The target is a LytTR family transcriptional regulator from Emticicia, or possibly one domain of it: MNTAKPILPNEIVYLEADQNYSILHLKNGHKSLSAFTLKHYHNKLGINHFLRIHRSFLLNPEYISDIYKAGGIFFIKMSNGKHIQVSRRKKLLVKNL

The starting design is an 82-residue minibinder: QRIFILTLLIKVPSMEEARRLAPEIERDFESGDRKIERVRRLVEEIEAALSRGGRVSEIGAQPVESEDGEVLLVVNIIFREN

This is the structural model for those sequences.
């Protein structure tokens, strides 16, 4: 059994869905696995201020470094270099930033 | 109302064992398994150390098979602190 240091929400750059679990991408560059879904994190676990801009991504707005449009599609660049496409249904969330 | 997310990776012999243990962990550590007893003890120590009356809010467990064929039980424990 490997014991890990507890993670605070402000250490999370974004969460990514993977099959039946989630991946937490941390500000220190490490990844942590999670048994909870993005929906569960967003709705039940107290990080409802994170942005669900794509069905596979839940992002921390504190780590947005750029928001841009290419070919009519909005993208968000995270501070760790990740570019995430904003789904069409979620573009209003980006416009309110 | 601050939360902490603890992640534990428990190596188990098979997916069958992982699927058996997962609901026992989520149901407040009811198993007599030695690995689960260690998790329970760690959780109790953390709750005791939380100075503001924090406690376990939620436990999730998910079996995962790694690329090497190793079977892991991913356990997340959410602590909520006042």
């Amino acid at each position: 059994m490997n014991t890990a240091k507890p993670i605070l929400p402000n250490e999370i750059v974004y969460l990514e869905a993977d099959q039946n679990y989630s991946i937490l991408h941390l500000k220190n560059g490490h990844k942590s696995l999670s048994a909870f879904t993005l929906k569960h994190y967003h709705n039940k676990l107290g990080i409802n201020h994170f942005l669900r801009i794509h069905r596979s991504f839940l992002l921390n707005p504190e780590y947005i470094s750029d928001i841009y449009k290419a070919g009519g599609i909005f993208f968000i660049k995270m501070s760790n270099g990740k570019h995430i496409q904003v789904s069409r249904r979620k573009k209003l969330l980006v416009k309110n930033l | 109302q601050r939360i902490f997310i603890l992640t534990l990776l428990i190596k188990v012999p098979s997916m069958e064992e992982a699927r058996r243990l997962a609901p026992e962990i989520e149901r407040d550590f009811e198993s007599g398994d030695r690995k689960i007893e260690r998790v329970r003890r760690l959780v109790e120590e953390i709750e005791a150390a939380l100075s503001r009356g924090g406690r376990v809010s939620e436990i999730g467990a998910q079996p995962v098979e790694s690329e090497d064929g190793e079977v892991l039980l991913v356990v997340n424990i959410i602590f909520r602190e006042n």

The binder meets the target mainly through three β-strands. On the first, Ile5 forms a backbone hydrogen bond with target Ile7, while Phe4 and Leu6 rest against target Pro6. The second and third strands cover the target from Leu33 to Phe36 and reach its Asn20, Tyr21 and His40. Every structure and binding outcome here comes from prediction, not measurement.

The first design carries Arg38→Asn, in the binder's second helix, and its predicted hold on the target is tighter. Arginine lies against target Met1, whereas the shorter, uncharged asparagine has no lasting partner on the target. The contacts do not explain the gain. This design becomes the current lead.

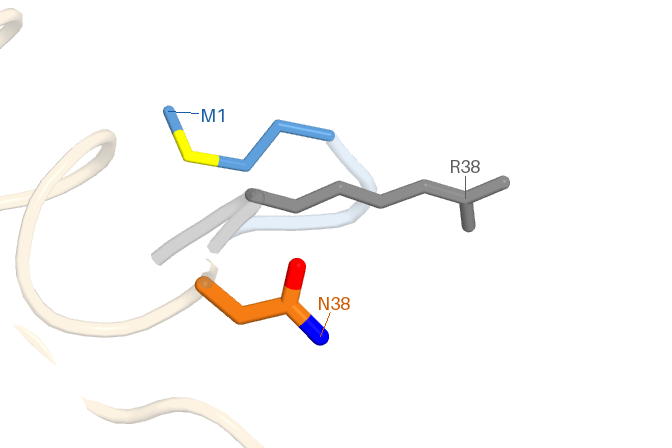
Arg38→Asn, with the old side chain in gray, the new one in orange and target Met1 in blue. Each close-up shows one of several predicted models, with close polar atoms joined by dashes; the text goes by what most predictions agree on, which may be fewer bonds.

With Asn76→Ser, on the third strand, predicted binding gets better. Asparagine hydrogen-bonds to target Ser34 and to the backbone of Leu33 and Ala35. Serine keeps the Ala35 bond and nestles against target Ser34, Ala35 and Phe36. Nearby, binder Thr7 loses its bond to target Ser32 but gains packing with Leu33, and binder Val74 reaches target Ala35. A smaller side chain may let the surfaces settle closer together. The mutation is kept.

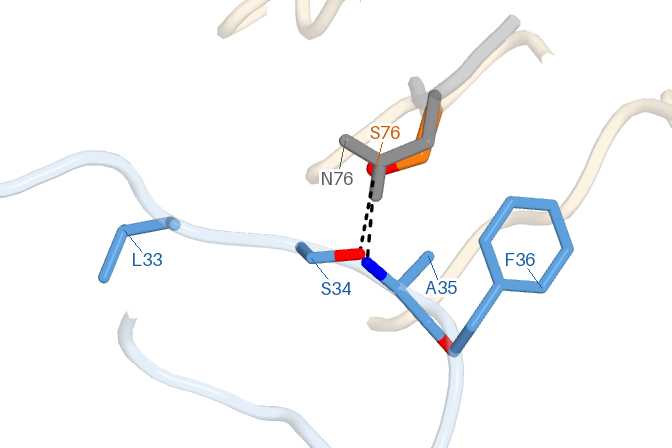
Asn76→Ser beside target Leu33, Ser34, Ala35 and Phe36.

For Ser76→Leu, the predicted binding outlook is strongly negative. Serine fits against target Ser34 to Phe36, but the leucine design cannot be placed reliably on the target. The branched, nonpolar side chain is probably too bulky, and it offers no hydrogen bond. Serine stays.

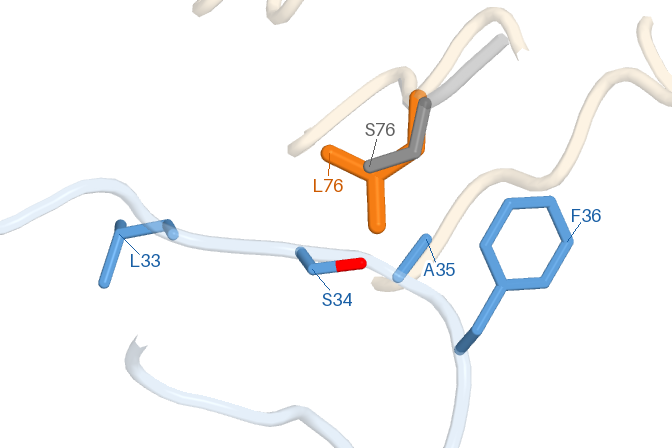
Ser76→Leu laid onto the earlier pose, with target Leu33 to Phe36.

Relative to the current lead, Glu45→Leu is expected to bind about the same. This glutamate, in the binder's second helix, makes no consistent target contact, and leucine only grazes target Ala4. The position seems too peripheral for added hydrophobic surface to matter, and the mutation is not kept.

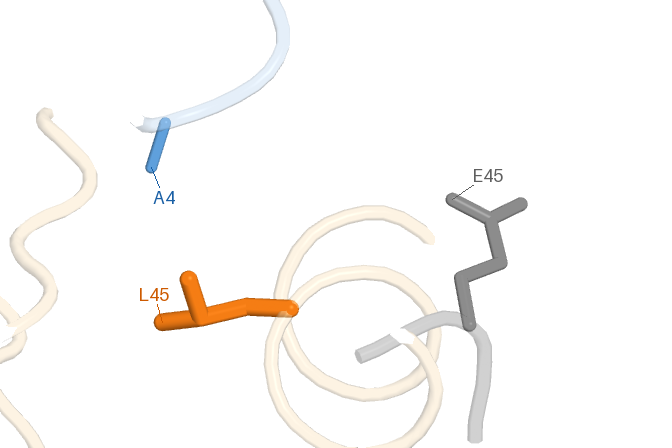
Glu45→Leu near target Ala4, with the old binder laid onto the new pose.

The next mutation is Gln62→Asn, on the second strand, and the modelled hold is looser. Glutamine hydrogen-bonds to target Asn20 and lies against both Asn20 and Ala35. Asparagine, one methylene shorter, bonds to the backbone of both but gives up the packing. Hydrogen bonds may be poor compensation, since polar groups must shed water to form them. Gln62 remains.

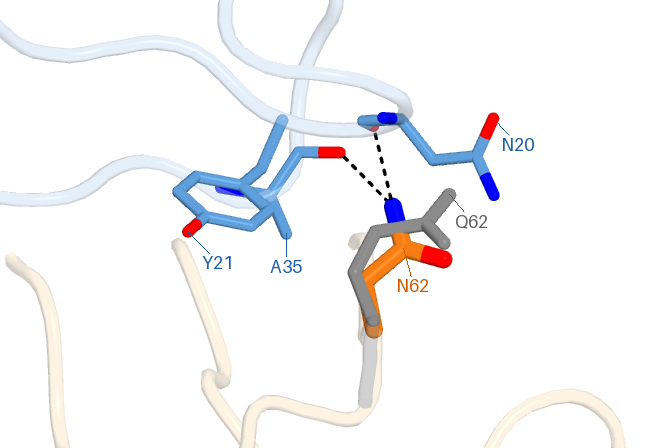
Gln62→Asn with target Asn20, Tyr21 and Ala35.

When it comes to Ser76→Trp, predicted binding gets far worse. No dependable arrangement of the complex emerges. The space that serine occupies against target Ser34 to Phe36 presumably cannot take an indole ring, and the design is dropped.

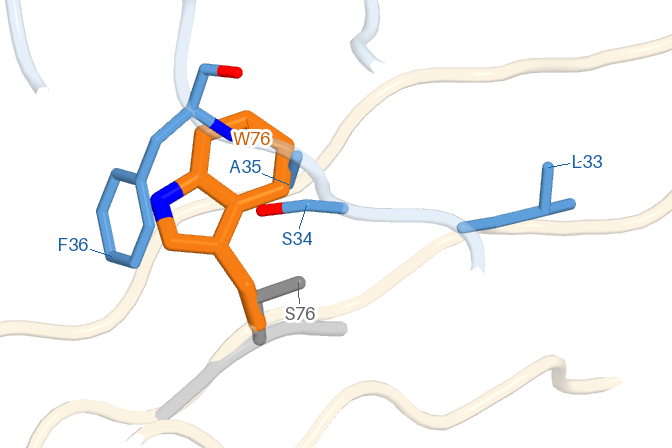
Ser76→Trp laid onto the earlier pose, with target Leu33 to Phe36.

The computed binding outlook for Ile3→Glu, on the first strand, is positive. Isoleucine leans on target Pro9 and Leu45, while glutamate only brushes these and target Ile7, Leu8 and Lys44. Other contacts shift as well. Binder Glu58 gains a salt bridge to target Lys44, binder Ile78 moves from target Leu45 to Lys44, and binder Leu6 picks up target Lys5, although binder Arg80 loses a hydrogen bond to the Lys44 backbone. The benefit may come from this rearrangement and from placing negative charge near a lysine. This design becomes the current lead.

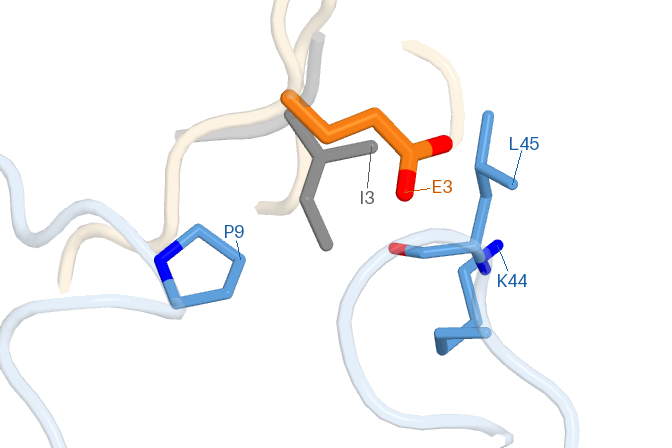
Ile3→Glu with target Pro9, Lys44 and Leu45.

Compared with that lead, Phe4→Tyr is predicted to bind about equally well. Either ring sits against target Pro6 and Leu8, and the added hydroxyl finds no hydrogen-bond partner on the target. The first strand keeps Phe4.

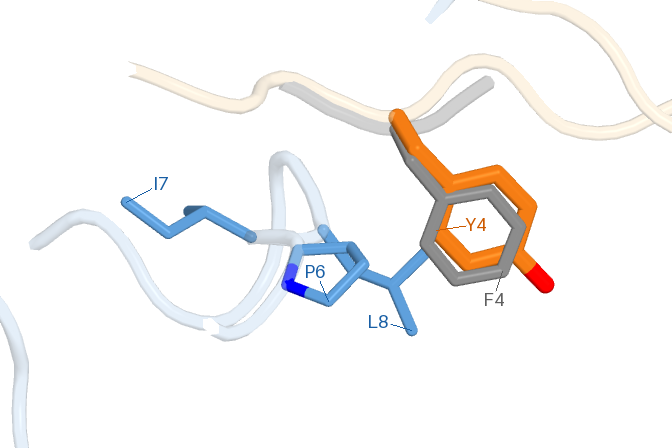
Phe4→Tyr with target Pro6, Ile7 and Leu8.

The next design combines Glu3→Asp with Gly60→Pro, and its predicted hold is far looser. Where glutamate made only light contact, Asp3 packs against target Leu45 and bonds to the backbone of Gly46. On the second strand, Pro60 presses on target Ala35 and Phe36, which glycine merely skims. Binder Leu9 and Glu58 also gain packing, with target Leu33 and Phe36 respectively. These added contacts do not account for the loss. Proline may distort the strand, but the two mutations' effects cannot be separated, and neither is kept.

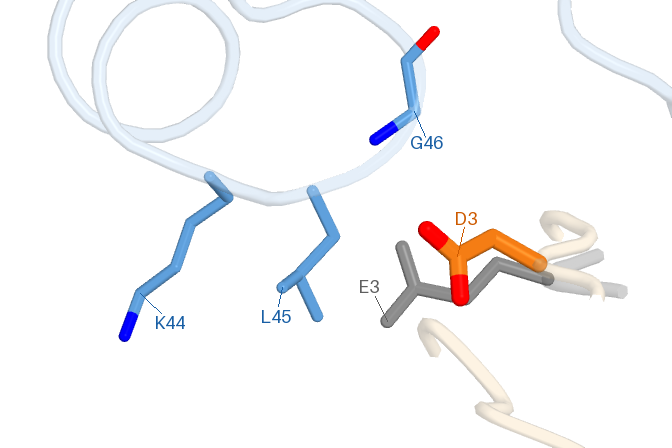
Glu3→Asp with target Lys44, Leu45 and Gly46.

With Gln62→Ala, computed binding stays about where it was. Alanine loses glutamine's hydrogen bond and packing with target Asn20 but still touches Ala35. The Asn20 contacts therefore look dispensable, and the Ala35 packing, which asparagine lacked, may matter more. The current lead is unchanged.

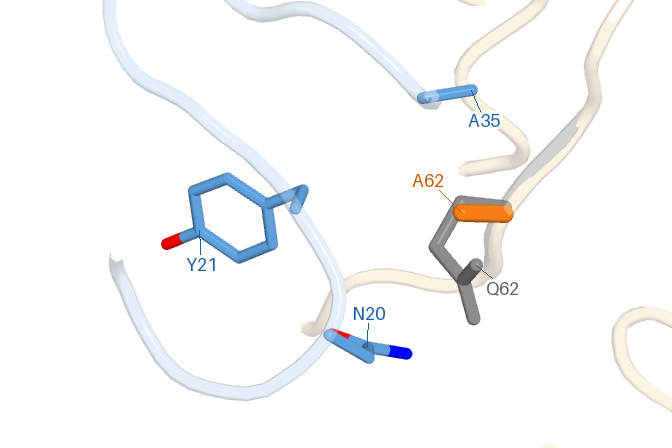
Gln62→Ala with target Asn20, Tyr21 and Ala35.

For Ile5→Gln, the predicted outlook is strongly negative. Isoleucine pairs its backbone with target Ile7 and sets its side chain against target Leu24 and Tyr41. Glutamine trades all of this for hydrogen bonds to target Ser34 and Tyr41. The losses spread, as binder Leu6 and Thr7 give up packing with target Pro6 and Leu33, and binder Ser76 loses a bond to target Ser34. An amide apparently suits this hydrophobic patch poorly and unsettles the strand. Ile5 stays.

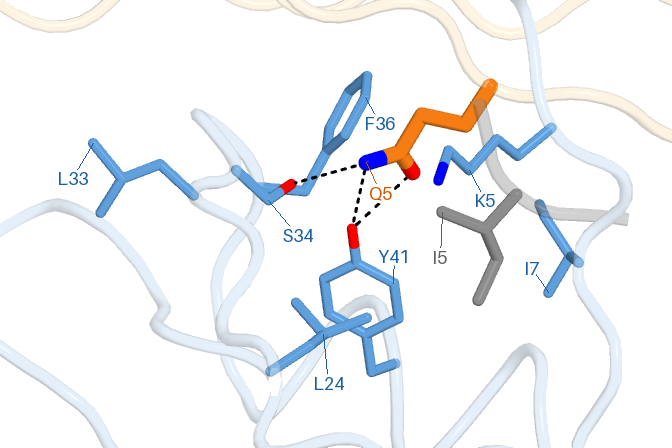
Ile5→Gln among target Ile7, Leu24, Ser34 and Tyr41.

Relative to the current lead, Gln62→Leu is expected to bind about the same. Leucine cannot form glutamine's hydrogen bond to the target Asn20 backbone, but it preserves the packing with Asn20 and Ala35 and adds target Tyr21. Again the bond appears optional, and the extra contact brings no clear net gain. Glutamine is retained.

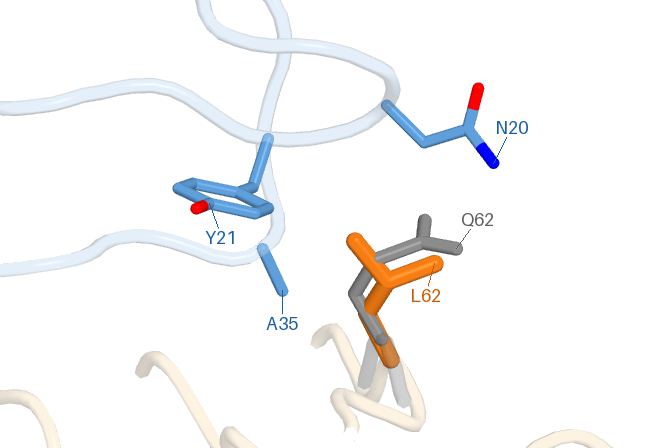
Gln62→Leu with target Asn20, Tyr21 and Ala35.

The mutation Ser76→Gly loosens the modelled hold. Serine's hydrogen bonds to target Ser34 and the Ala35 backbone disappear, leaving only faint contact with Ala35 and Phe36, and binder Phe79 comes away from target Pro6. Smallness alone seems insufficient, as serine both fills the space and supplies a hydroxyl. It stays in place.

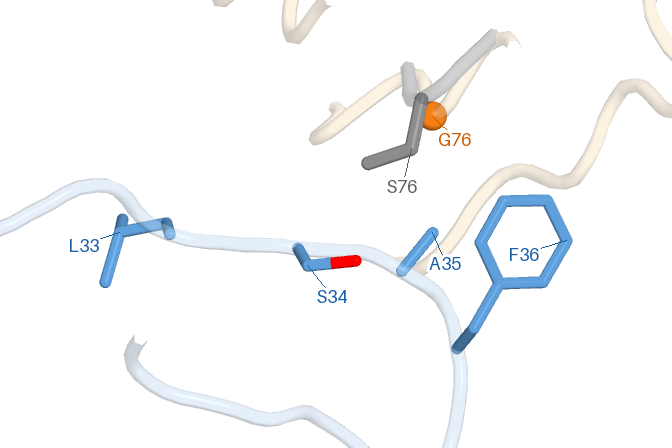
Ser76→Gly with target Leu33 to Phe36.

As for Ile5→Pro, predicted binding gets far worse. The design has no reliable placement on the target. Proline lacks a backbone NH and fits β-strands poorly, so it probably disrupts the pairing with target Ile7 along with the packing against Leu24 and Tyr41. The mutation is discarded.

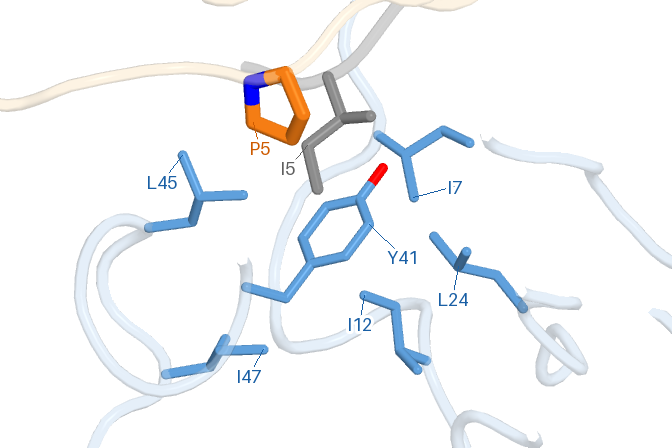
Ile5→Pro among target Ile7, Ile12, Leu24 and Tyr41.

The computed outlook for Gly60→Trp is strongly negative. Glycine sits in light contact with target Ala35 and Phe36, whereas tryptophan yields no trustworthy complex. A large ring here plausibly wedges the surfaces apart. Gly60 is retained.

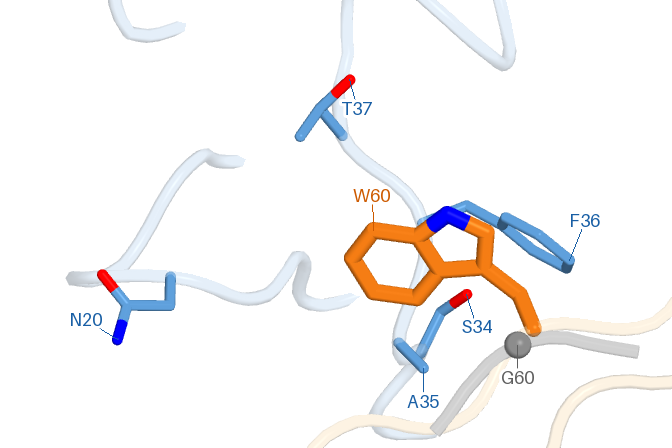
Gly60→Trp laid onto the earlier pose, with target Asn20, Ala35, Phe36 and Thr37.

Against the current lead, a design with both Glu58→Asp and Ile59→Leu, on the second strand, is predicted to bind better. Asp58 preserves the hydrogen bond to target His40 and the salt bridge to Lys44, and now also rests against Phe36. Binder residue 59 only grazes target Phe36 in either form. Elsewhere, binder Glu3 gains packing with target Lys44, and binder Ile78 with target Tyr41. The shorter acid may draw the surfaces together, but neither mutation is tested alone, so neither can take the credit. Both are kept.

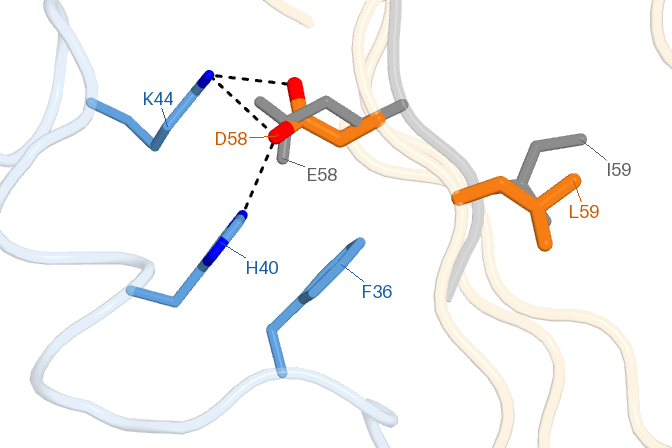
Glu58→Asp and Ile59→Leu with target Phe36, His40 and Lys44.

This last design is the best overall and is predicted, with a confidently modelled interface, to bind far better than the starting one. It carries Ile3→Glu, Arg38→Asn, Glu58→Asp, Ile59→Leu and Asn76→Ser: QREFILTLLIKVPSMEEARRLAPEIERDFESGDRKIENVRRLVEEIEAALSRGGRVSDLGAQPVESEDGEVLLVVSIIFREN

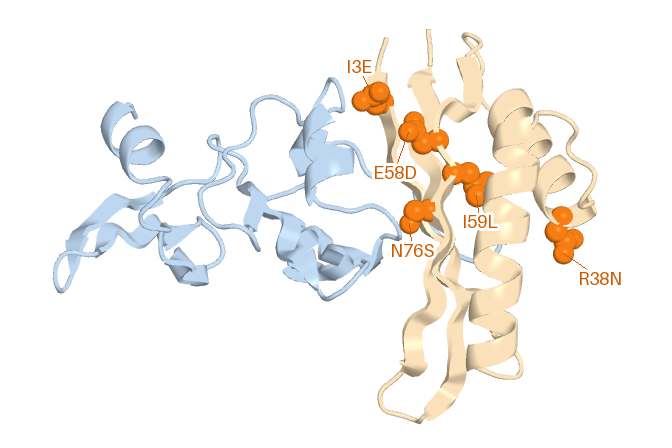
The final complex, with the target in pale blue, the binder in pale orange and the mutated side chains as orange spheres.

Against this target, the predictions favor a binder whose strands lie close to the surface. On the first strand, they favor a hydrophobic, strand-forming residue such as isoleucine at position 5, paired with target Ile7 and packed against Leu24 and Tyr41. Either phenylalanine or tyrosine serves at position 4, over target Pro6 and Leu8, while binder Leu6 and Thr7 extend the contact. Facing target Ser34 to Phe36, position 76 does best with small, hydrogen-bonding serine, flanked by nonpolar Val74 and Ile78. Acidic side chains are favored at binder positions 3 and 58, near target Lys44, and position 38 does better with asparagine than arginine. Position 62 accepts glutamine, alanine or leucine, all of which pack against target Ala35.

The predictions disfavor glutamine or proline at binder position 5, bulky residues or glycine at 76, asparagine at 62 and tryptophan at 60, where glycine remains the safest choice.